The target is the transcription regulator TrmB N-terminal domain-containing protein from a candidate phyla bacterium.

Target sequence: MTDRKIVTQLIKFGFTVPQAKLYLAGLKLGPELMARLSRQSSVRRTTAYYIMKELMRRGFFSMRKVGKRSYYIATNGKELFKMIRRREKLIKKLLPLLNKLK
Starting binder sequence: MSEREELLARIRAAVEFVRENGPKMSARDARAFKRAASELAEKLGLSYLVRGLGELKEAVIDGDKDEIKEKADILLDLIEEESQ

Computed backbone of the complex, before any changes:
């Protein structure tokens, strides 16, 4: 499966193009500095920092400081699956309430 | 040809035009492209295409030739998948 094909599937999942490219780079490299992620993903450094804040907020990355350096860790596929299962569970509880708002 | 196939073909043609001519398009033309193509994508219920069309529009407005090509090619791949 090519990187382009993975990117298209991530877009269908809900990512913008630069989000998909940055997340894919994180999955491939493991825990890494932003400079390396930016180069691997071909997302400009400033854009990458901006996007990373959103991806971390959504649970697709976490960050760990080692000394003065920040390493970014992409959430792996197993953890992604857990995130989706939790959302499904929430919707199942929520749906009866939403149906009453008609 | 079904309505779905017709709408996808129209979106494809619009994206192909932007891929070829985007560096020469005005901001007004870019917004018109995005508006028209997004209307079609909305009829299909394909919100990820609407998002991608917006990204392509922004690349055109920015004048970034490499981004225009990349984002158009990604949209064309997505449209091809929807056409199967």

Every structure and every effect described here is computed, resting on how a structure prediction model scores the interface, and nothing has been measured.

The first design carries K71H+L78Q, both on helix 4 of the binder, and its modelled interface ranks far worse than that of the starting design. In the start, Lys71 lies against the target's Val17, while Leu78 sits against Thr8 and Lys12. The model finds no trustworthy placement for the variant, so its new contacts cannot be read. A plausible reason is that glutamine, being polar, is a poorer partner than leucine for a packed surface, but the pair does not show which mutation does the harm. The start remains the running best.

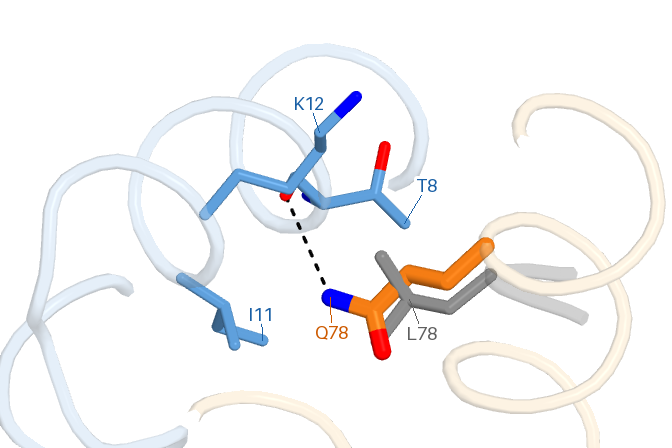
L78Q in close-up, with the old side chain in gray, the new one in orange and the target's Thr8, Ile11 and Lys12 in blue. Each close-up shows one of several predicted models, with close polar atoms joined by dashes; a bond that most other predictions lack is treated as absent in the text.

K34E reverses a charge on helix 2, and the modelled interface ranks about the same as the running best. Neither the lysine nor the glutamate keeps a steady contact with the target, which probably explains why even a full change of charge matters so little here. The mutation is not carried forward.

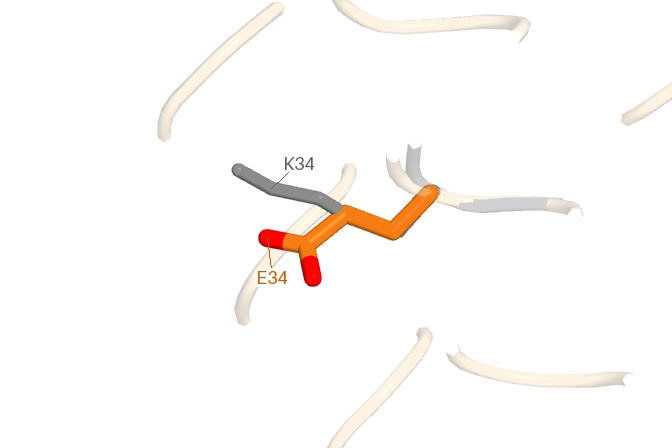
K34E in close-up, where no target residue is close enough to be drawn.

The next design, K71P+I74D, returns to helix 4, and the modelled interface deteriorates greatly. Before the change, Lys71 touches the target's Val17 and Ile74 packs against Arg4 and Val17. Afterwards the predicted pose is too uncertain to interpret. Proline is a poor fit within a helix, and aspartate puts a charge where a greasy side chain was; either could be responsible, and the two are not separated. The start stays in place.

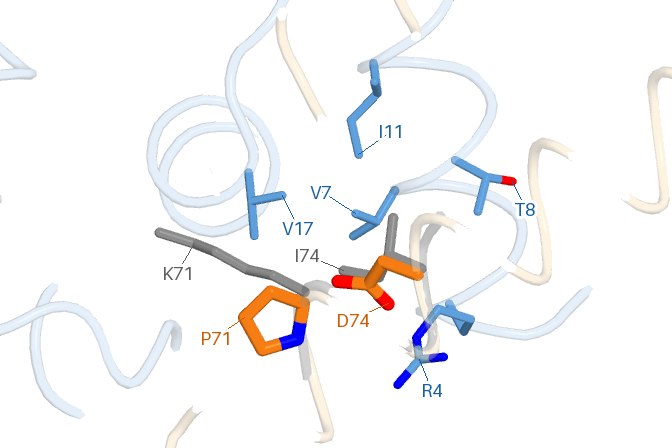
I74D and K71P laid onto the earlier design's pose, with the target's Arg4, Val7, Thr8, Ile11 and Val17.

With E70F, a single mutation on helix 4, the design ranks far worse than the running best. Glu70 forms a salt bridge with the target's Lys21 and also packs against it. Phenylalanine has no charge to offer that lysine, which likely accounts for at least part of the loss, although the variant has no reliable pose to confirm it. Glu70 is retained.

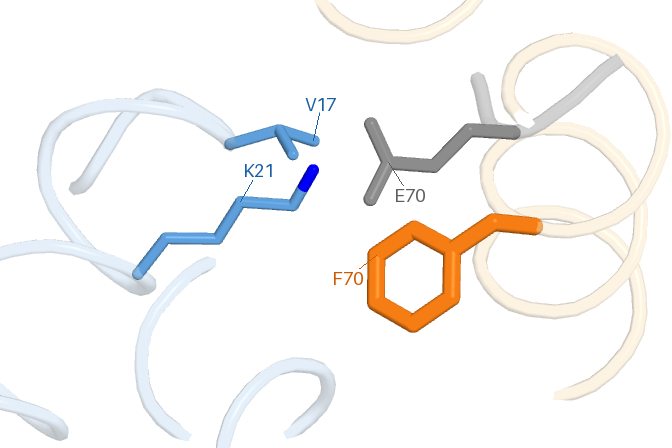
E70F in close-up, with the target's Val17 and Lys21.

E81S, near the end of helix 4, also makes the modelled interface much worse. Glu81 bridges two target lysines, Lys5 and Lys12, and hydrogen-bonds to Gln9. Serine is shorter and neutral, so it cannot replace those salt bridges, and their loss is the likeliest reason for the drop. No dependable arrangement is predicted for the variant, and the start remains the running best.

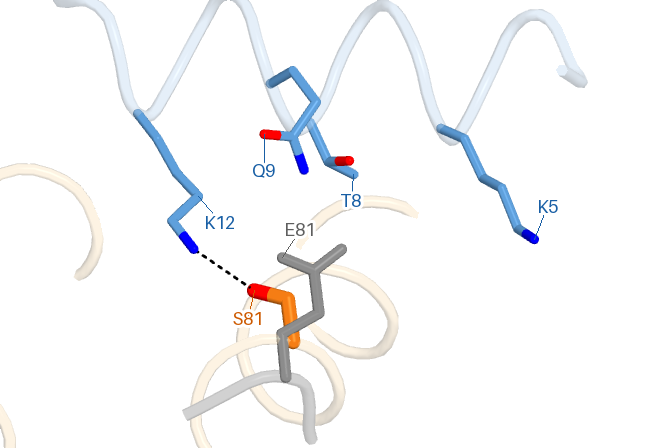
E81S in close-up, with the target's Lys5, Thr8, Gln9 and Lys12.

R51K+L78E joins a mutation on helix 3 to one on helix 4, and the result ranks far worse. Arg51 hydrogen-bonds to the backbone of the target's Ile11 and packs on Gly14 and Thr16, while Leu78 rests on Thr8 and Lys12. Lysine keeps the positive charge of arginine, whereas glutamate replaces a hydrophobic side chain with a charged one, so L78E may be the more disruptive of the two. That is only an inference, since the model commits to no pose and the pair is never split. Neither mutation is kept.

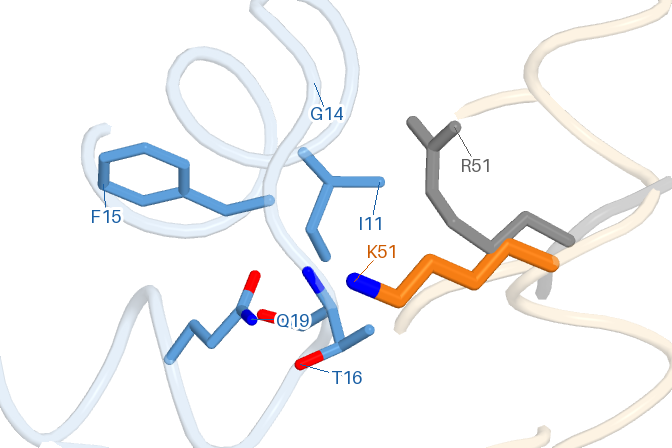
R51K laid onto the earlier design's pose, with the target's Ile11, Gly14, Phe15, Thr16 and Gln19.

I74V trims one carbon from a hydrophobic side chain on helix 4, and the design falls far below the running best. Ile74 packs on the target's Arg4 and Val17. Valine is equally greasy but smaller, so it may fill this spot less well. Even so, the contacts do not explain why so modest a change costs so much, and the variant's own pose is unclear. Isoleucine stays.

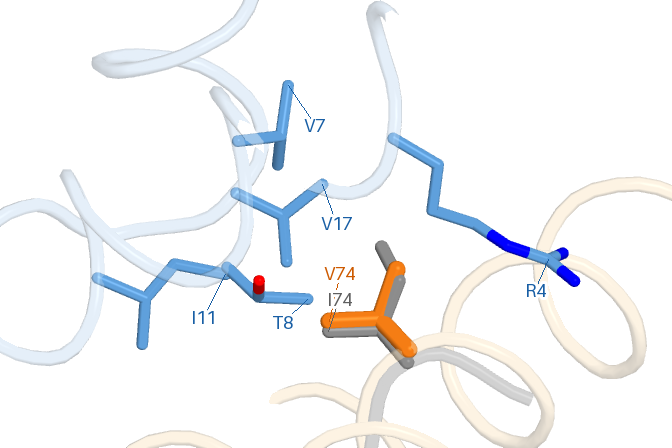
I74V in close-up, with the target's Arg4, Val7, Thr8, Ile11 and Val17.

K71W+E81Y places two aromatic residues on helix 4, and the modelled interface again ranks far worse. Lys71 had touched Val17, and Glu81 had paired with Lys5 and Lys12. Tyrosine carries no negative charge for those lysines, which agrees with the result for E81S, though the share due to tryptophan remains unknown. No credible pose emerges, and the start is still the design to beat.

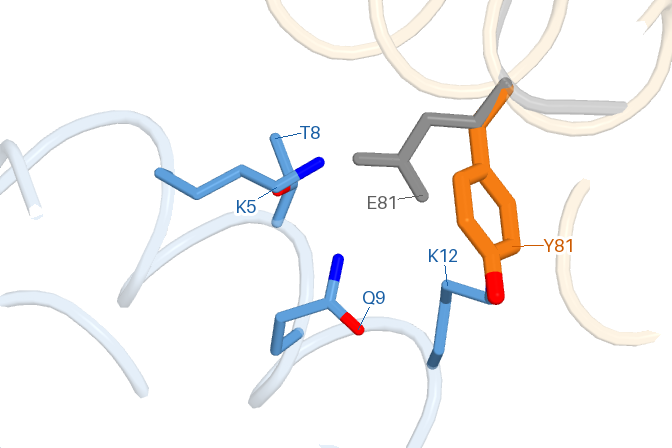
E81Y laid onto the earlier design's pose, with the target's Lys5, Thr8, Gln9 and Lys12.

G52A+K71T changes one residue on helix 3 and one on helix 4, and the modelled interface improves. Residue 52 has no steady target contact in either form. Thr71 gives up the touch on Val17 that Lys71 had, and Ile74 loses its contact with Val17 as well. Fewer contacts and a better rank do not fit together easily, so the contacts leave the gain unexplained. Alanine generally favors a helix more than glycine does, which may help, but the two mutations are not separated. Both are carried forward, and this design becomes the running best.

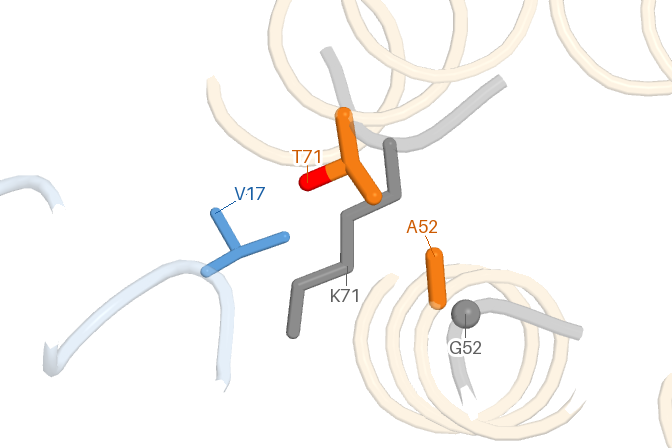
K71T and G52A in close-up, with the target's Val17.

Built on that new background, E55S+L78Y ranks far worse. On helix 3, Glu55 packs on the target's Thr16 and Val17 and hydrogen-bonds to the backbone of Val17; on helix 4, Leu78 covers Thr8 and Lys12. Tyrosine is bulkier than leucine and carries a polar hydroxyl, so it may not fit the space leucine occupies. The pose is too uncertain to check this, and the pair alone cannot assign the blame. The running best is unchanged.

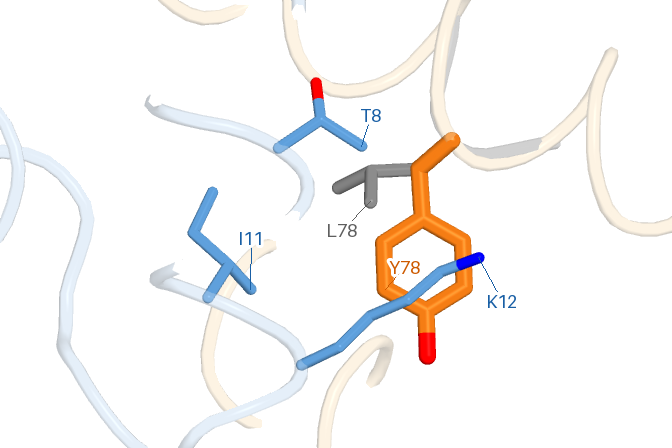
L78Y in close-up, with the target's Thr8, Ile11 and Lys12.

For Y48H, on helix 3, the design ranks worse than the running best, though not drastically so. Both tyrosine and histidine pack on the target's Ile11 and Lys12. The variant even gains a salt bridge from the binder's Asp73 to the target's Arg4, along with packing of Asp77 on that same arginine. Histidine's smaller, more polar ring may cover Ile11 less well, but the listed contacts do not prove it. Tyr48 is kept.

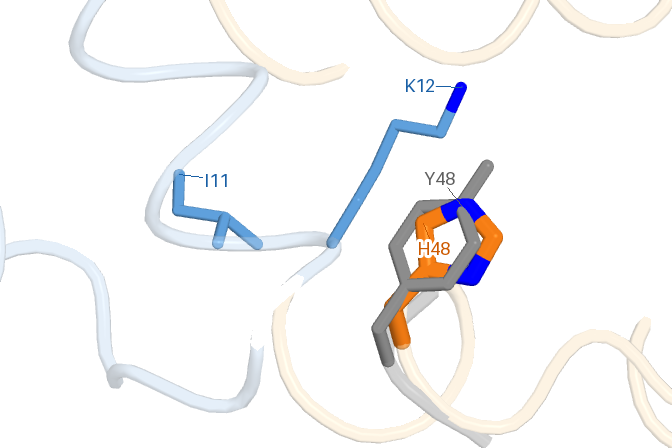
Y48H in close-up, with the target's Ile11 and Lys12.

E70T+E81V removes two acids from helix 4, and the modelled interface deteriorates severely. Glu70 had been paired with the target's Lys21, and Glu81 with Lys5 and Lys12. Both replacements are neutral, so the likely cost is the loss of charge pairing with three lysines. The outcome matches the earlier failures of E70F and E81S as single mutations, although the absence of a firm pose hides the details. Both glutamates remain.

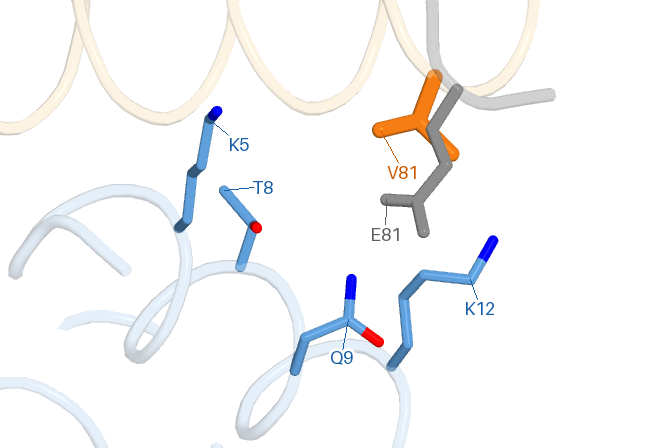
E81V in close-up, with the target's Lys5, Thr8, Gln9 and Lys12.

E55S, now on its own on helix 3, ranks far better than the running best. Ser55 keeps the hydrogen bond to the backbone of Val17 and still packs on that residue, giving up only the contact with Thr16. Meanwhile Arg51 gains hydrogen bonds to the backbone of Gly14 and Phe15, and Thr71 now packs on Val17. A salt bridge between the binder's Asp64 and the target's Arg44 disappears. Perhaps Arg51 is freer to engage the target without a negative charge nearby. The comparison also points to L78Y as the harmful half of E55S+L78Y, since both designs start from the same parent. E55S is carried forward.

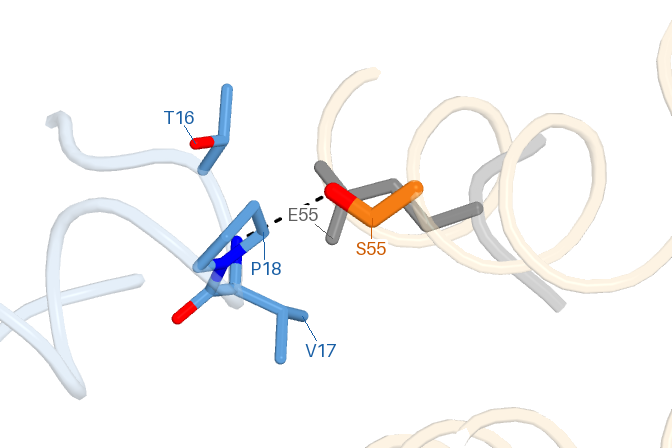
E55S in close-up, with the target's Thr16, Val17 and Pro18.

T71F, on helix 4, leaves the modelled interface about level with the running best. Thr71 packs on Val17; Phe71 does too and also reaches Pro18, while the salt bridge from Asp64 to Arg44 returns. These additions bring no predicted benefit, and the contacts do not say why. Threonine stays in the running best.

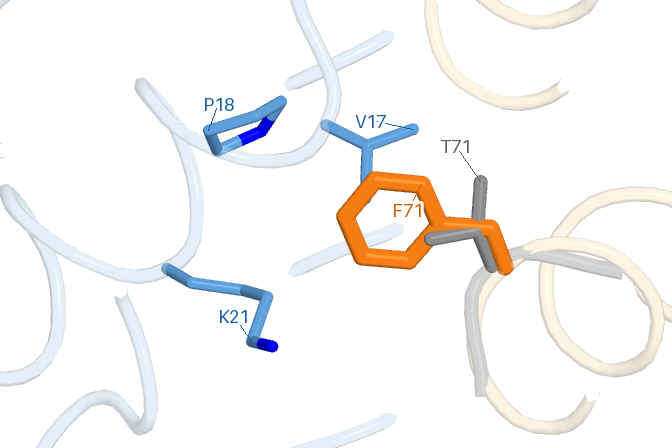
T71F in close-up, with the target's Val17, Pro18 and Lys21.

E67K+I74H, both on helix 4, sends the design far below the running best. Glu67 has no steady contact with the target, whereas Ile74 now packs on Arg4, Val7 and Val17. Histidine is more polar than isoleucine and suits such a hydrophobic spot less well, so I74H is the likelier culprit, but E67K is never tested alone. With no convincing pose to examine, neither mutation is adopted.

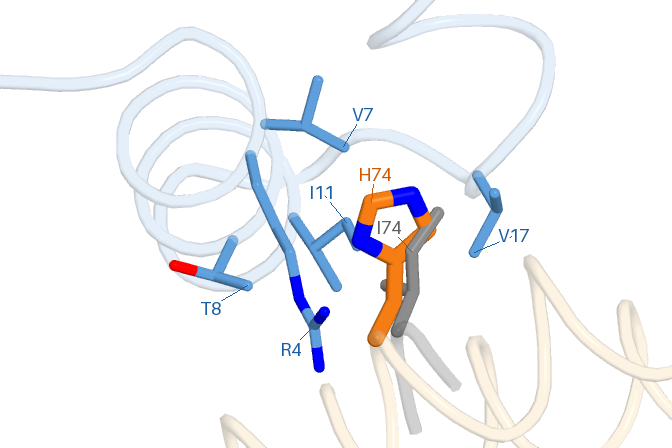
I74H in close-up, with the target's Arg4, Val7, Thr8, Ile11 and Val17.

A52G+S55E restores the starting residues at two helix 3 positions, and the modelled interface ranks far worse. Ala52 had only slight contact with Ile11 and Val17, and Gly52 has none that is steady. Glu55 regains packing on Thr16 and keeps its bond to the backbone of Val17, yet Arg51 loses its hydrogen bonds to Gly14 and Phe15, and Thr71 lets go of Val17. S55E alone would recreate the previous running best, already known to rank far lower, so it is enough to account for a large drop; what A52G adds is unclear. Ala52 and Ser55 stay.

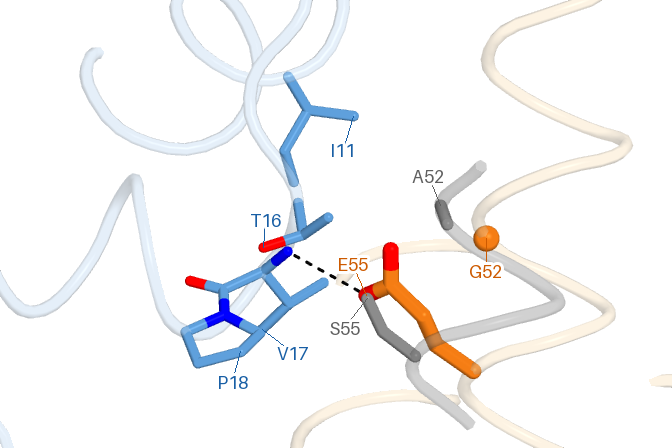
S55E and A52G in close-up, with the target's Ile11, Thr16, Val17 and Pro18.

D64L+E82R pairs a loop mutation with one on helix 4, and the design ranks worse than the running best. Asp64 lies at the edge of the target's Arg44, and Glu82 only grazes Lys12. Leu64 packs on Arg44 but cannot offer it a negative charge, and Arg82 has no steady contact. Near a positively charged target surface, swapping out two acids is probably unfavorable, though the individual effects are not resolved. Neither mutation is kept.

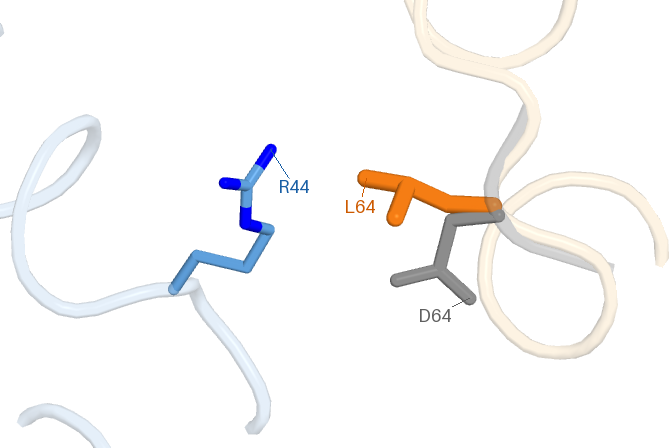
D64L in close-up, with the target's Arg44.

The overall best is therefore the design that combines G52A, K71T and E55S, predicted to rank far better than the start.

Final binder sequence: MSEREELLARIRAAVEFVRENGPKMSARDARAFKRAASELAEKLGLSYLVRALGSLKEAVIDGDKDEIKETADILLDLIEEESQ

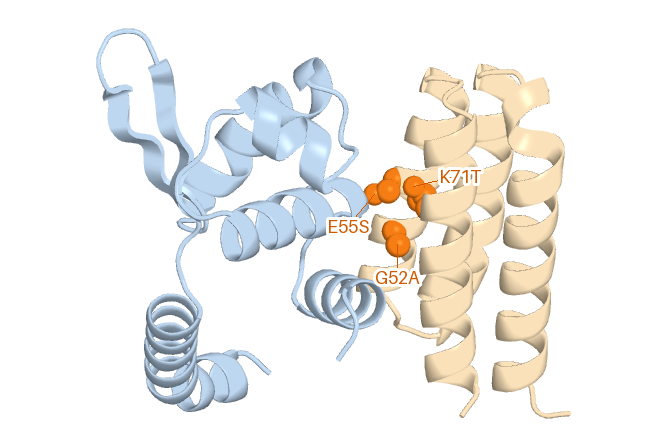
The whole final complex, with the target in pale blue, the binder in pale orange and the side chains that differ from the start as orange spheres.

Taken together, the predictions favor a binder that meets this target with acids around a hydrophobic core. Glu70 and Glu81 should remain acidic to pair with Lys21 and with Lys5 and Lys12, as neutral single replacements fail at both. Position 74 calls for isoleucine, since even valine is much worse, and position 78 for leucine, since tyrosine appears harmful and the polar alternatives fail in pairs. Tyrosine is preferred to histidine at 48. Serine is strongly preferred to glutamate at 55, where it accompanies a fuller set of hydrogen bonds from Arg51 to the target's loop. Arg51 itself is worth keeping, though lysine there is tested only alongside L78E. Position 71 accepts threonine or phenylalanine equally, while the benefit of alanine at 52 remains tied to K71T. What to avoid is loss of negative charge opposite the target's lysines, and polar or poorly fitting side chains at 74 and 78.